# Shaping a minibinder against Rpb8-PA

The target is a putative Rpb8-PA from Monocercomonoides exilis, and the sequence used here may be just one domain of it. The binding site spans an exposed β-strand edge, a neighboring face of the sheet and several loops. The binder is a 64-residue miniprotein that meets it with two helices and a strand.

Target sequence: MSTRAIISDIFLVTAVDSEGKRFKSVSRIEAKSDSFDFRLRLDYNCDIYNLPLGQSFSLAISPITDETLIPSYDYVMSGTVFKEEFEKPDKLVLYASFGGLLMELVGLAPHLEKIVQDDEIYLLIKKI

Starting binder: MLEEIKKYFKNPKIYIRLDGEMKTIDELKKLDKEHIVESVKEIYEHFVGDYIPTEEELEEFLKN

Structure prediction before any mutation:
Amino acid sequence: MSTRAIISDIFLVTAVDSEGKRFKSVSRIEAKSDSFDFRLRLDYNCDIYNLPLGQSFSLAISPITDETLIPSYDYVMSGTVFKEEFEKPDKLVLYASFGGLLMELVGLAPHLEKIVQDDEIYLLIKKI
Amino acid sequence: MLEEIKKYFKNPKIYIRLDGEMKTIDELKKLDKEHIVESVKEIYEHFVGDYIPTEEELEEFLKN
């Protein structure tokens, strides 16, 4: 049985804590994707996982109702989308909170348009 | 009102692979209060622009 992620791509970390590190257990990364031209800013728990500058990782987003992808990844957290807005006519920005860890994901509208405000999601990460 | 954004701070489910085994982590460690306040401000800015919650609003939010 195959469950389809809403998005799935390979990302490369391009910056780590570029505005300074304000909280010990949290890092904010910036990353760009390989196939679908996503741009990402993401807070994550750096006490239990590490995404250093130059690290490639697989990232997927799935609905909270679908847990079939979880065994295939190494770091997974659940959260809620708090806003989605157009950056340009063809680009959407998706904002989510994972209990206070924040995400900003920019991508082409067809890839992101099915995710709407208040949707609950999993963010799934695996180093490559 | 800050009550509208409380759902964005519910404790996440977290899974982490350790030694080849996937483990769930009960989130007992909360972000410190300063981090929560900064996240509240960042989220709220997306809804109302440059509105800054009052001290009373933040105190009530942090109580819950």
């Amino acid at each position: 049985m195959s469950t389809r992620a809403i998005i799935s791509d390979i990302f490369l970390v391009t910056a780590v804590d570029s505005e300074g590190k304000r909280f010990k257990s949290v890092s904010r990364i910036e990353a760009k994707s390989d196939s679908f031209d996503f741009r990402l800013r993401l807070d994550y728990n750096c006490d239990i996982y590490n995404l250093p500058l130059g690290q490639s990782f697989s990232l997927a987003i799935s609905p909270i109702t679908d847990e079939t992808l979880i065994p295939s990844y190494d770091y997974v957290m659940s959260g809620t989308v708090f806003k989605e807005e157009f950056e340009k006519p063809d680009k959407l920005v998706l904002y989510a909170s994972f209990g206070g860890l924040l995400m900003e994901l920019v991508g082409l509208a067809p890839h992101l348009e099915k995710i709407v405000q208040d949707d609950e999601i999993y963010l799934l990460i695996k180093k490559i | 009102m800050l009550e509208e954004i409380k759902k964005y701070f519910k404790n996440p489910k977290i899974y982490i692979r350790l030694d080849g085994e996937m483990k769930t982590i009960d989130e007992l460690k909360k972000l410190d209060k300063e981090h929560i306040v900064e996240s509240v401000k960042e989220i709220y800015e997306h809804f109302v622009g440059d509105y800054i919650p009052t001290e009373e609003e933040l105190e009530e939010f942090l109580k819950n």

All structures and binding outcomes here come from computation, not from experiment. Each design adds mutations to the parent, the best design so far, and is compared with it.

## The Phe23 patch and helix 1

The first design combines I16V, E27P and H35F. Binder Ile16 lies against target Tyr49 and Tyr75, Glu27 has no steady partner, and His35 rests on target Phe23 and Val26. The set is predicted to be inconsequential for binding, so the parent stays. Phe35 extends to target Gly100 and Leu101, while Val16 trades both tyrosines for target Ile48. Gains and losses may cancel.

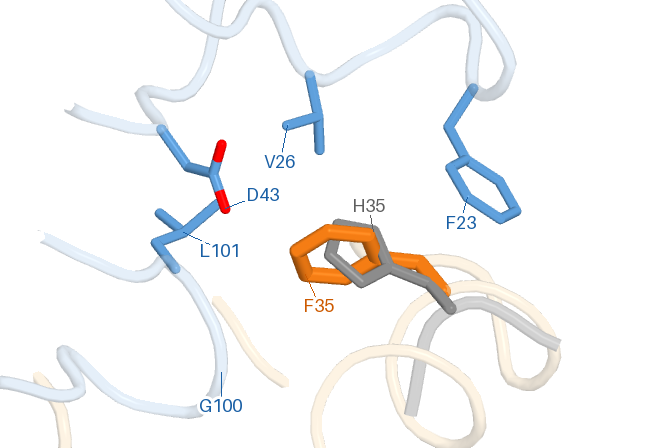
H35F beside target Phe23, Val26, Asp43, Gly100 and Leu101, with the old side chain gray, the new one orange and target residues blue. Each close-up shows one of several predicted models, with close polar atoms joined by dashes; some don't hold up in repeat predictions, and the text doesn't count them.

Next come Y8H, D32G and E38D. In helix 1, binder Tyr8 covers target Thr80 and Phe82 and hydrogen-bonds to Ser97 and Asp118. Binder Asp32 touches target Phe23, and Glu38 pairs with target Arg22. Predicted binding worsens. The complex cannot be modelled reliably, so any explanation is tentative, but all three replacements are smaller and may fall short of their partners.

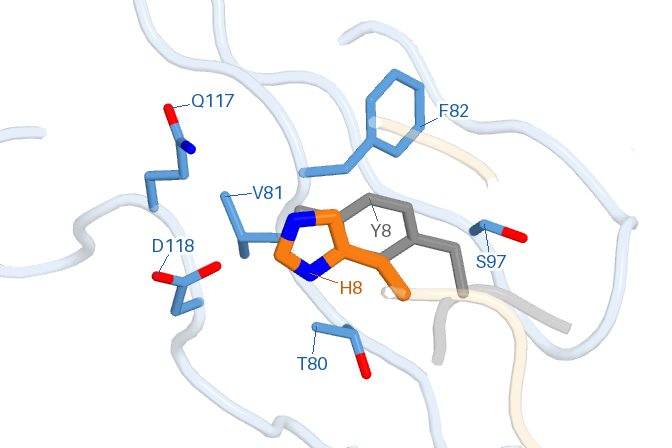
Y8H near target Thr80, Phe82, Ser97 and Asp118.

Three changes are made to the binder: Y8L, K10T and Y15V. Besides Tyr8, they replace Lys10, which forms a salt bridge with target Glu120, and Tyr15, which lies over target Ile70, Val76 and Tyr122. The predicted outcome is a decline. Leu8 still covers Thr80 and Phe82 but cannot hydrogen-bond to Asp118. Thr10 loses the salt bridge, and Val15 keeps its backbone pairing but packs only against Ile70. Any of these losses could contribute.

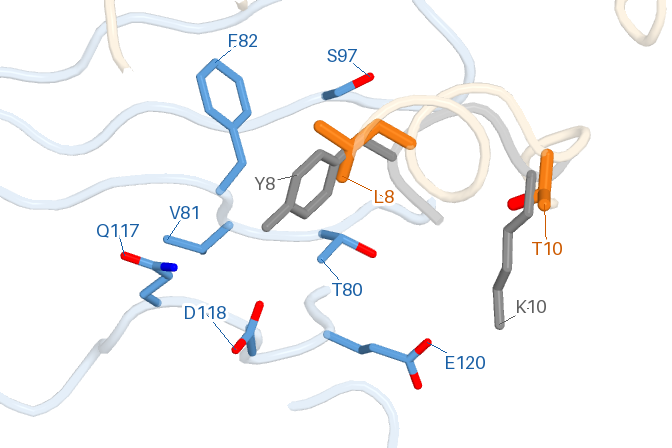
Y8L and K10T with target Thr80, Phe82, Asp118 and Glu120.

Another design carries Y8V, R17K, K29M and E38I. Binder Arg17, in strand 1, pairs with target Asp74 through both backbone and charge, and hydrogen-bonds to the backbone of target Pro71 and Tyr73. Lys29 has no regular partner, while Tyr8 and Glu38 hold target Asp118 and Arg22. When these mutations enter the parent, predicted binding declines sharply. No trustworthy arrangement emerges, though removing polar links at several separate sites is a plausible cause.

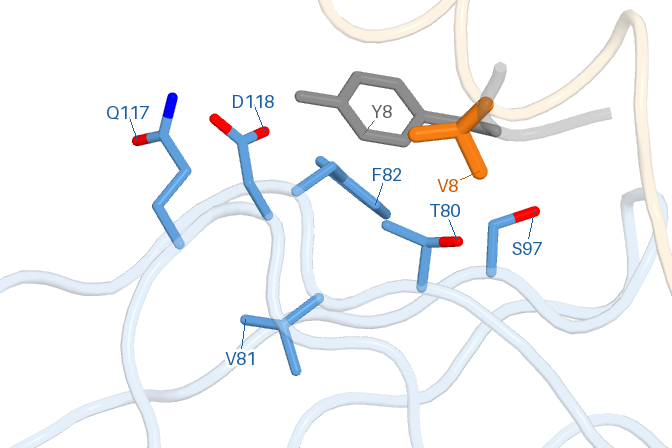
Y8V with target Thr80, Phe82, Ser97 and Asp118.

## Helix 2 and the strand edge

H35F, E42T and V48F all fall in binder helix 2. His35 sits on target Phe23 and Val26, Glu42 touches target Leu102 and pairs with Arg28, and Val48 makes no lasting contact. The combination is predicted to be beneficial and becomes the parent. Phe35 keeps the histidine's partners and adds target Asp43, Gly100 and Leu101. Thr42 retains Leu102 without the salt bridge, and Phe48 stays off the target. A nonpolar ring probably suits this largely hydrophobic patch, but H35F also appeared in a neutral design and cannot take sole credit.

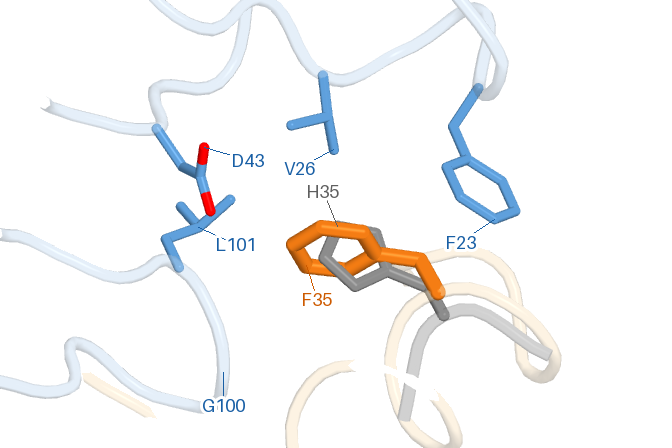
H35F among target Phe23, Val26, Asp43, Gly100 and Leu101.

I14L, I16E and F35I follow. Binder Ile14 grazes target Ile48, Val76 and Met77, Ile16 nestles against target Ile48, Tyr49 and Tyr75, and Phe35 spans the Phe23 patch. Modelled binding worsens. Leu14 sits more firmly against the target, but Glu16 keeps only Ile48 and Ile35 only Phe23. A charge among nonpolar neighbors and the loss of the broad ring likely outweigh that gain.

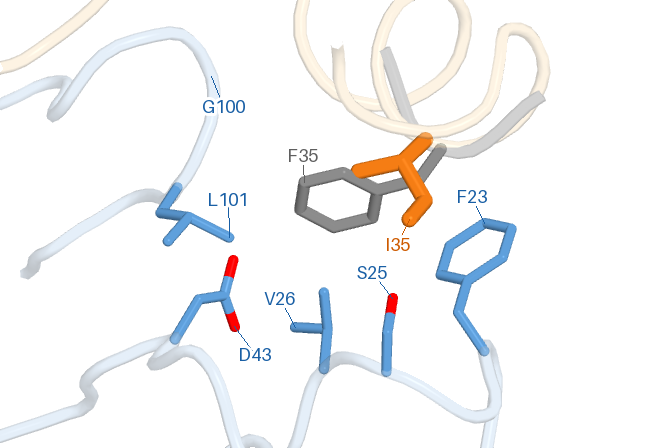
F35I with target Phe23, Val26, Gly100 and Leu101.

The binder then receives L31E, E34L and E38S. Its Leu31 touches target Leu101, Glu34 and Glu38 flank target Phe23, and Glu38 also pairs with target Arg22. The computed outcome is a decline. Leu34 and Ser38 still meet Phe23, but the salt bridge is gone and Glu31 only brushes target Ser25. The design seems to give up a hydrophobic contact and a charge pair for little return.

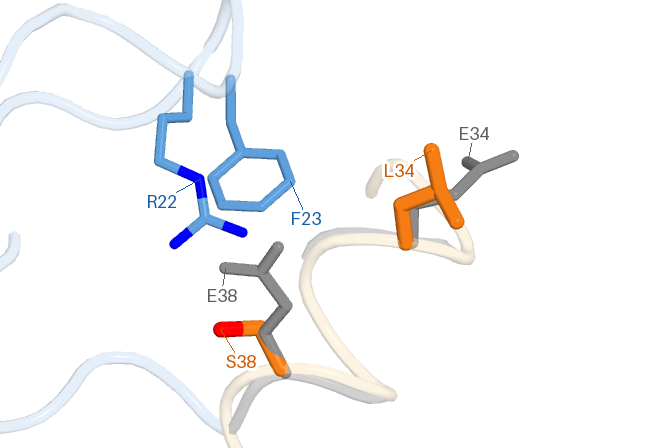
E38S and E34L beside target Arg22 and Phe23.

R17K, L18F and F35R alter the binder's Arg17, paired with target Asp74, its uninvolved neighbor Leu18, and the ring on the Phe23 patch. With them in the parent, predicted binding declines. Lys17 keeps the backbone pairing but not the salt bridge, and Phe18 finds no partner. Arg35 gains a salt bridge to target Asp43, yet leaves Val26, Gly100 and Leu101 and approaches the positive target Arg28. That charge pair is probably a poor substitute for nonpolar coverage.

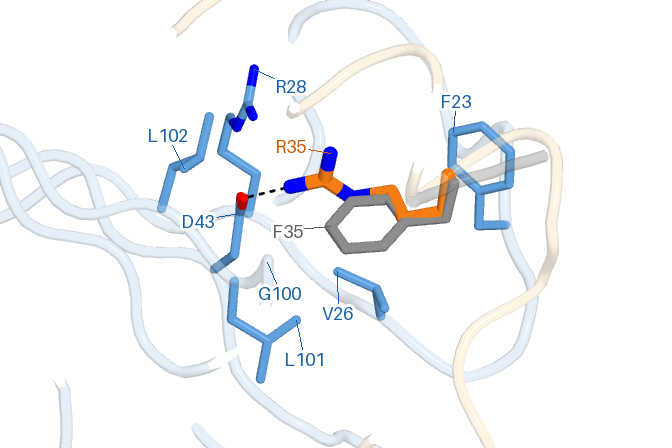
F35R with target Phe23, Val26, Arg28 and Asp43.

The next design has K10E, K13A, L18G and D32E. Binder Lys10 and Lys13 form salt bridges with target Glu120 and Glu67, Leu18 has no target partner, and Asp32 touches target Phe23. The set is predicted to be harmful. Both bridges vanish, although Ala13 keeps its backbone bonds to target Ser78 and Glu32 adds a hydrogen bond to the backbone of target Lys24. Reversing a charge near Glu120 may cost something, and glycine could loosen the binder's strand.

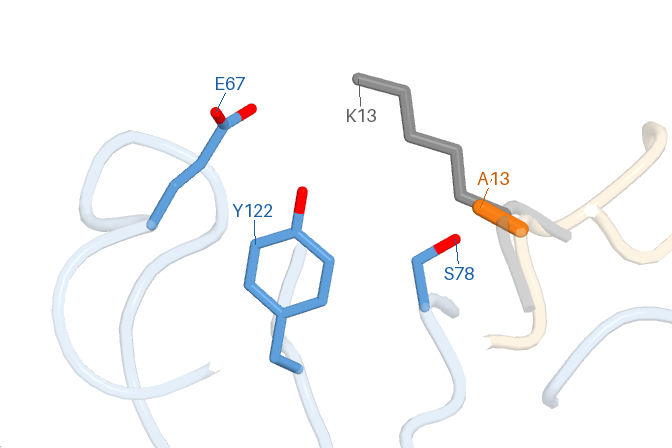
K13A with target Glu67, Ser78 and Tyr122.

## The Asp118 corner and the binder's loops

Y8E is tried alone, replacing the binder ring that covers target Thr80 and Phe82 and hydrogen-bonds to Asp118. Predicted binding worsens. Glu8 still touches target Phe82 and Ser97, but loses Thr80 and places a negative charge near Asp118. This single mutation shows that the position matters, probably because tyrosine offers both a flat surface and a hydrogen-bond donor.

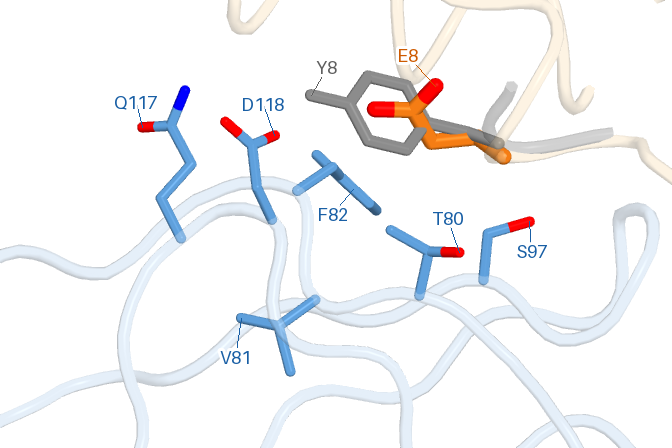
Y8E near target Thr80, Phe82, Ser97 and Asp118.

Y8E is now joined by R17K and I43L. Binder Tyr8 and Arg17 engage target Asp118 and Asp74, and Ile43 lies between target Phe82 and Leu102. The predicted outcome is a steep decline, with no dependable model of the complex. The drop exceeds that of Y8E alone, suggesting that one or both added mutations compound the damage.

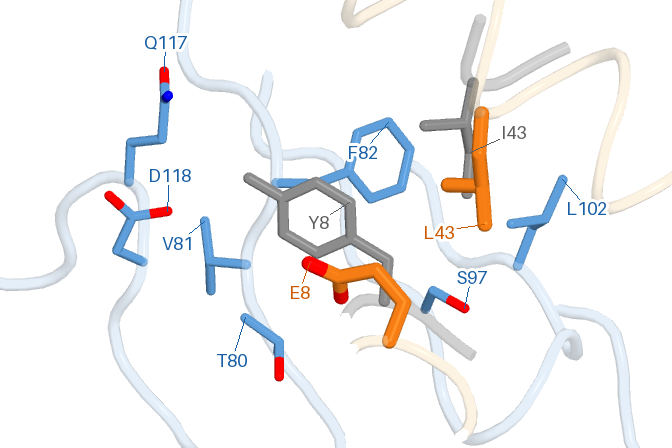
Y8E and I43L with target Phe82, Leu102 and Asp118.

P12A, K13L, E27P and L28F change two binder loops and the start of strand 1. Pro12 touches target Phe98 and Gly99, Lys13 binds target Glu67 and Ser78, Glu27 has no steady partner, and Leu28 touches target Ile48. When they are introduced, predicted binding improves, and all four carry forward.

Ala12 keeps Phe98, Leu13 keeps the backbone bonds to Ser78, Pro27 settles against Gly99, and Phe28 only skims Gly99. Elsewhere, binder Tyr8, Ile14 and Ile25 pick up target Val81, Tyr75 and Ile48, respectively. Salt bridges to target Glu67, Glu120 and Asp74 all disappear, so better nonpolar seating may be what counts, though no single mutation can be credited.

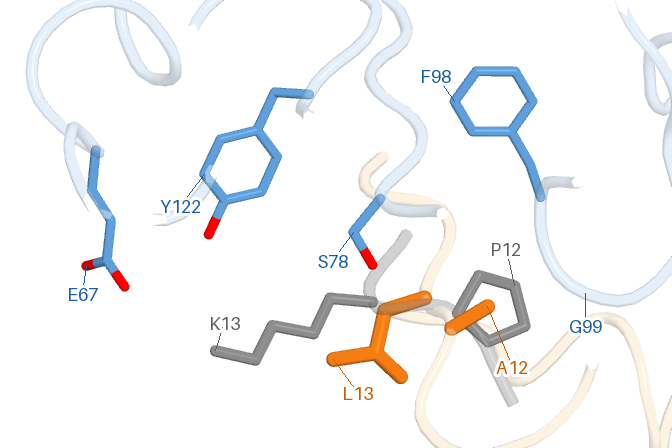
K13L and P12A with target Glu67, Ser78, Phe98 and Gly99.

## Strand 1 and the Phe82 face

I14W, S39L, H46F and F47N come next. Binder Ile14 lies against target Tyr75 and Met77. Ser39 fits against target Gly100 and Leu102 and hydrogen-bonds to the Gly100 backbone. His46 and Phe47 share target Phe82, also touching Lys83 and Gln117, respectively. The set is predicted to be very harmful, and the binder cannot be placed with confidence. Tryptophan and leucine may crowd tight spaces, while asparagine removes an aromatic contact.

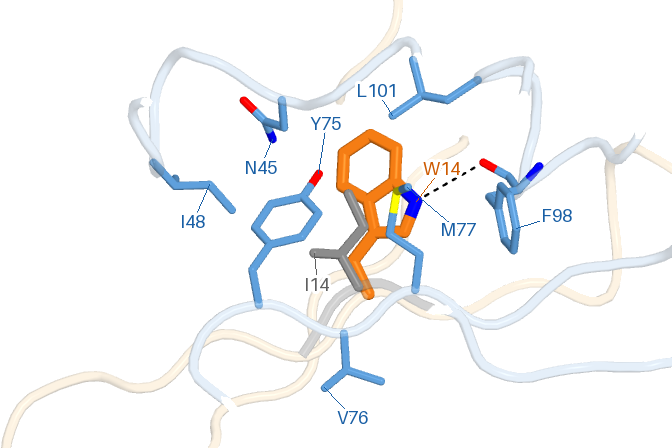
I14W with target Ile48, Tyr75, Met77 and Phe98.

Another design combines I14M, Y15V, E34Q and H46E. Binder Ile14 meets target Tyr75 and Met77, Tyr15 covers target Ile70, Val76 and Tyr122, Glu34 touches target Phe23, and His46 meets target Phe82 and Lys83. Modelled binding worsens greatly. Met14 reaches further, to target Asn45 and Ile48, Gln34 keeps Phe23, and Glu46 gains a salt bridge to Lys83. Val15, however, retains only its backbone pairing. The missing ring is the likeliest culprit, since the earlier Y15V design also fell, but it is never tested alone.

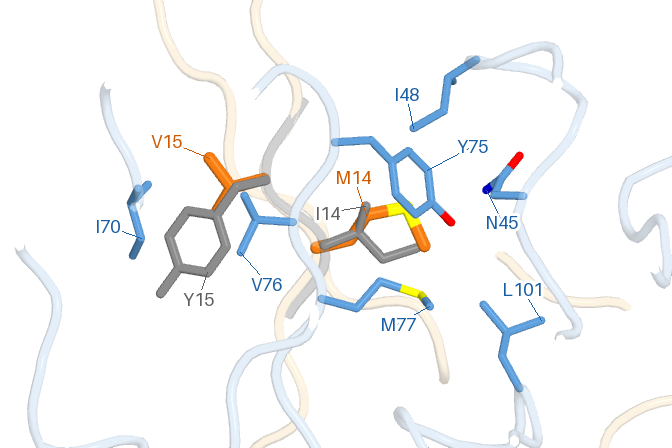
I14M and Y15V with target Ile48, Ile70, Tyr75, Val76 and Met77.

One change is made to the binder, I43V, shortening the side chain between target Phe82 and Leu102. The predicted outcome is essentially no change, and the parent stays. Val43 keeps Phe82 and loses Leu102, while binder Leu31 gains target Val26 and His46 hydrogen-bonds to target Lys83. The position appears to tolerate a slightly smaller hydrophobic residue.

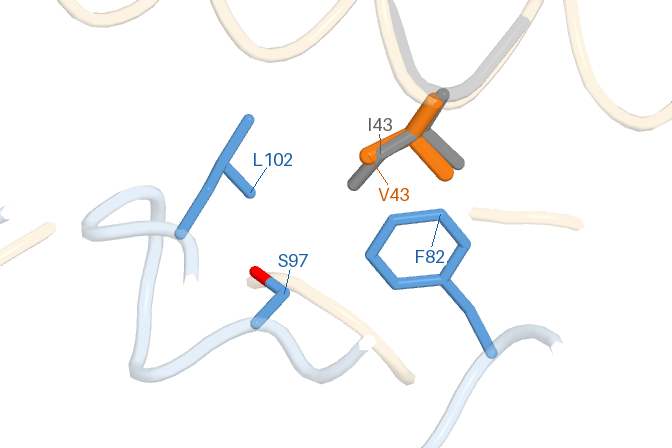
I43V with target Phe82, Ser97 and Leu102.

## The rim and its neighbors

K23R replaces a lysine in binder strand 2 that has no lasting contact with the target. With it in the parent, predicted binding holds steady, and the mutation is not kept. Arg23 also finds no partner, so preserving the charge here presumably changes little.

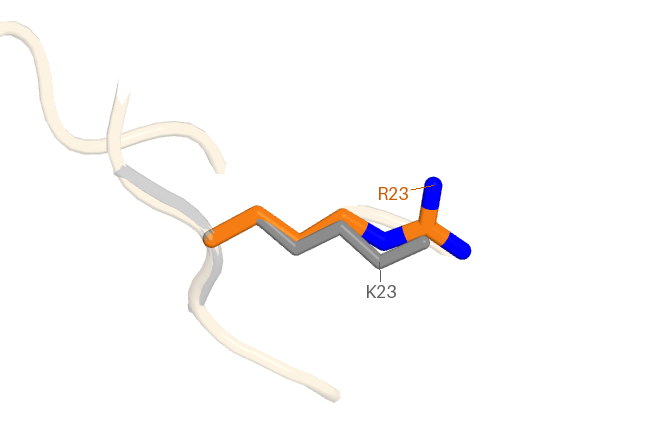
K23R, with no target residue close enough to draw.

K6A replaces a lysine in binder helix 1 that likewise has no regular target partner. It is predicted to be beneficial and joins the parent. Ala6 makes no steady contact either, but binder Lys7 now lies against target Asp118, and Arg17 regains a hydrogen bond to the backbone of target Tyr73. Contacts at position 6 do not explain the gain; alanine may act indirectly by favoring the helix.

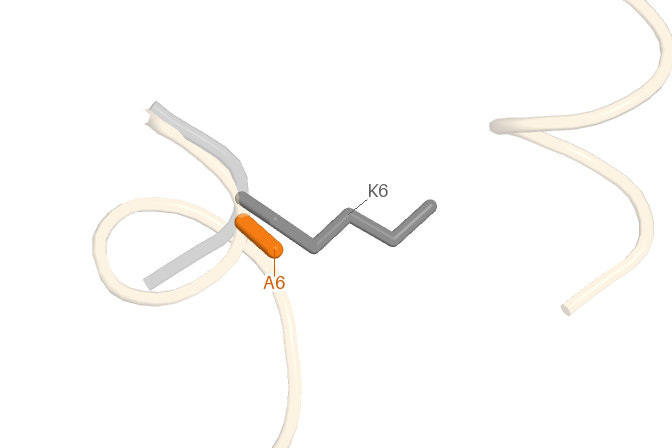
K6A, with no target residue near enough to appear.

E38Q removes the charge from binder Glu38, which pairs with target Arg22 and touches Phe23. Predicted binding holds, and the parent is unchanged. Gln38 leaves Phe23 but hydrogen-bonds to Arg22, suggesting that a neutral polar group of the same length can stand in for the charge.

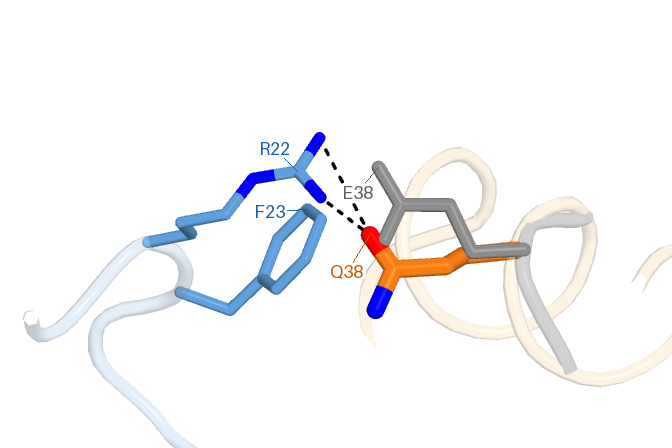
E38Q beside target Arg22 and Phe23.

Y8L, M22S, D32E and F47Y are introduced together. Binder Tyr8 covers target Thr80, Val81 and Phe82 and bonds to Asp118. Met22 grazes target Ile70 and Tyr73, Asp32 grazes target Phe23 and Lys24, and Phe47 meets target Phe82 and Gln117. The computed outcome is a decline. Glu32 adds hydrogen bonds to the backbone of target Lys24 and Ser25, and Leu8 gains a backbone bond to target Gly99. But Leu8 loses Val81 and Asp118, Ser22 loses contact, and Tyr47 leaves Gln117. As in earlier designs, giving up Tyr8 is a likely cost.

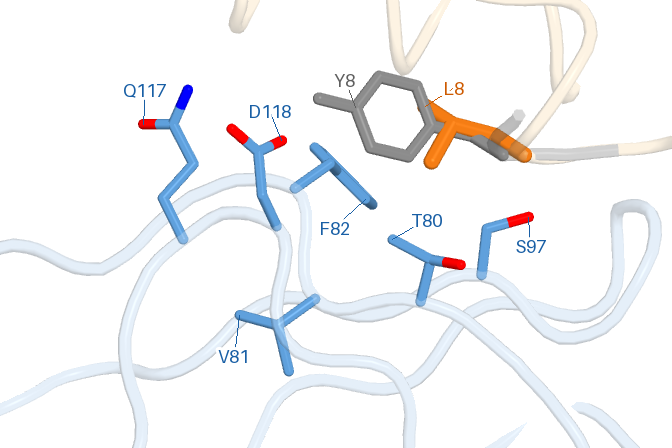
Y8L with target Thr80, Val81, Phe82 and Asp118.

## The whole interface

The best design carries K6A, P12A, K13L, E27P, L28F, H35F, E42T and V48F. It is predicted to bind far better than the starting binder, and its interface is modelled with confidence.

Final binder: MLEEIAKYFKNALIYIRLDGEMKTIDPFKKLDKEFIVESVKTIYEHFFGDYIPTEEELEEFLKN

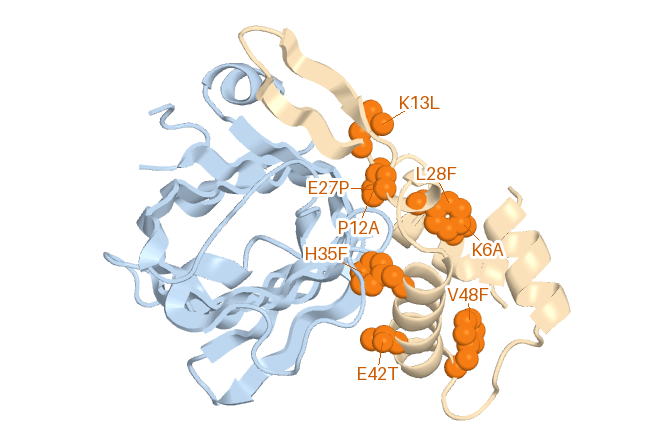
The final complex, with the target pale blue, the binder pale orange and the side chains that differ from the start as orange spheres.

The predictions favor a binder strand whose residues 13, 15 and 17 pair through their backbones with target Ser78, Val76 and Asp74. Along it they favor hydrophobic residues at 14 and 16, tyrosine at 15 and arginine at 17. In helix 1 they favor Tyr8, covering target Thr80 to Phe82 and hydrogen-bonding to Asp118; every design that replaces it falls.

In helix 2, the preferred pattern is phenylalanine at 35 on the target's Phe23 patch, glutamate or glutamine at 38 for target Arg22, and a small polar residue at 39 against target Gly100. Isoleucine or valine at 43 and rings at 46 and 47 cover target Phe82.

The predictions disfavor a negative charge at binder position 8. Less certainly, because the mutations come in groups, they disfavor charges at 16, 31 and 35, a small side chain at 15, and much bulkier ones at 14 and 39. Salt bridges at the rim can be given up, and new ones do not rescue designs that lose nonpolar coverage.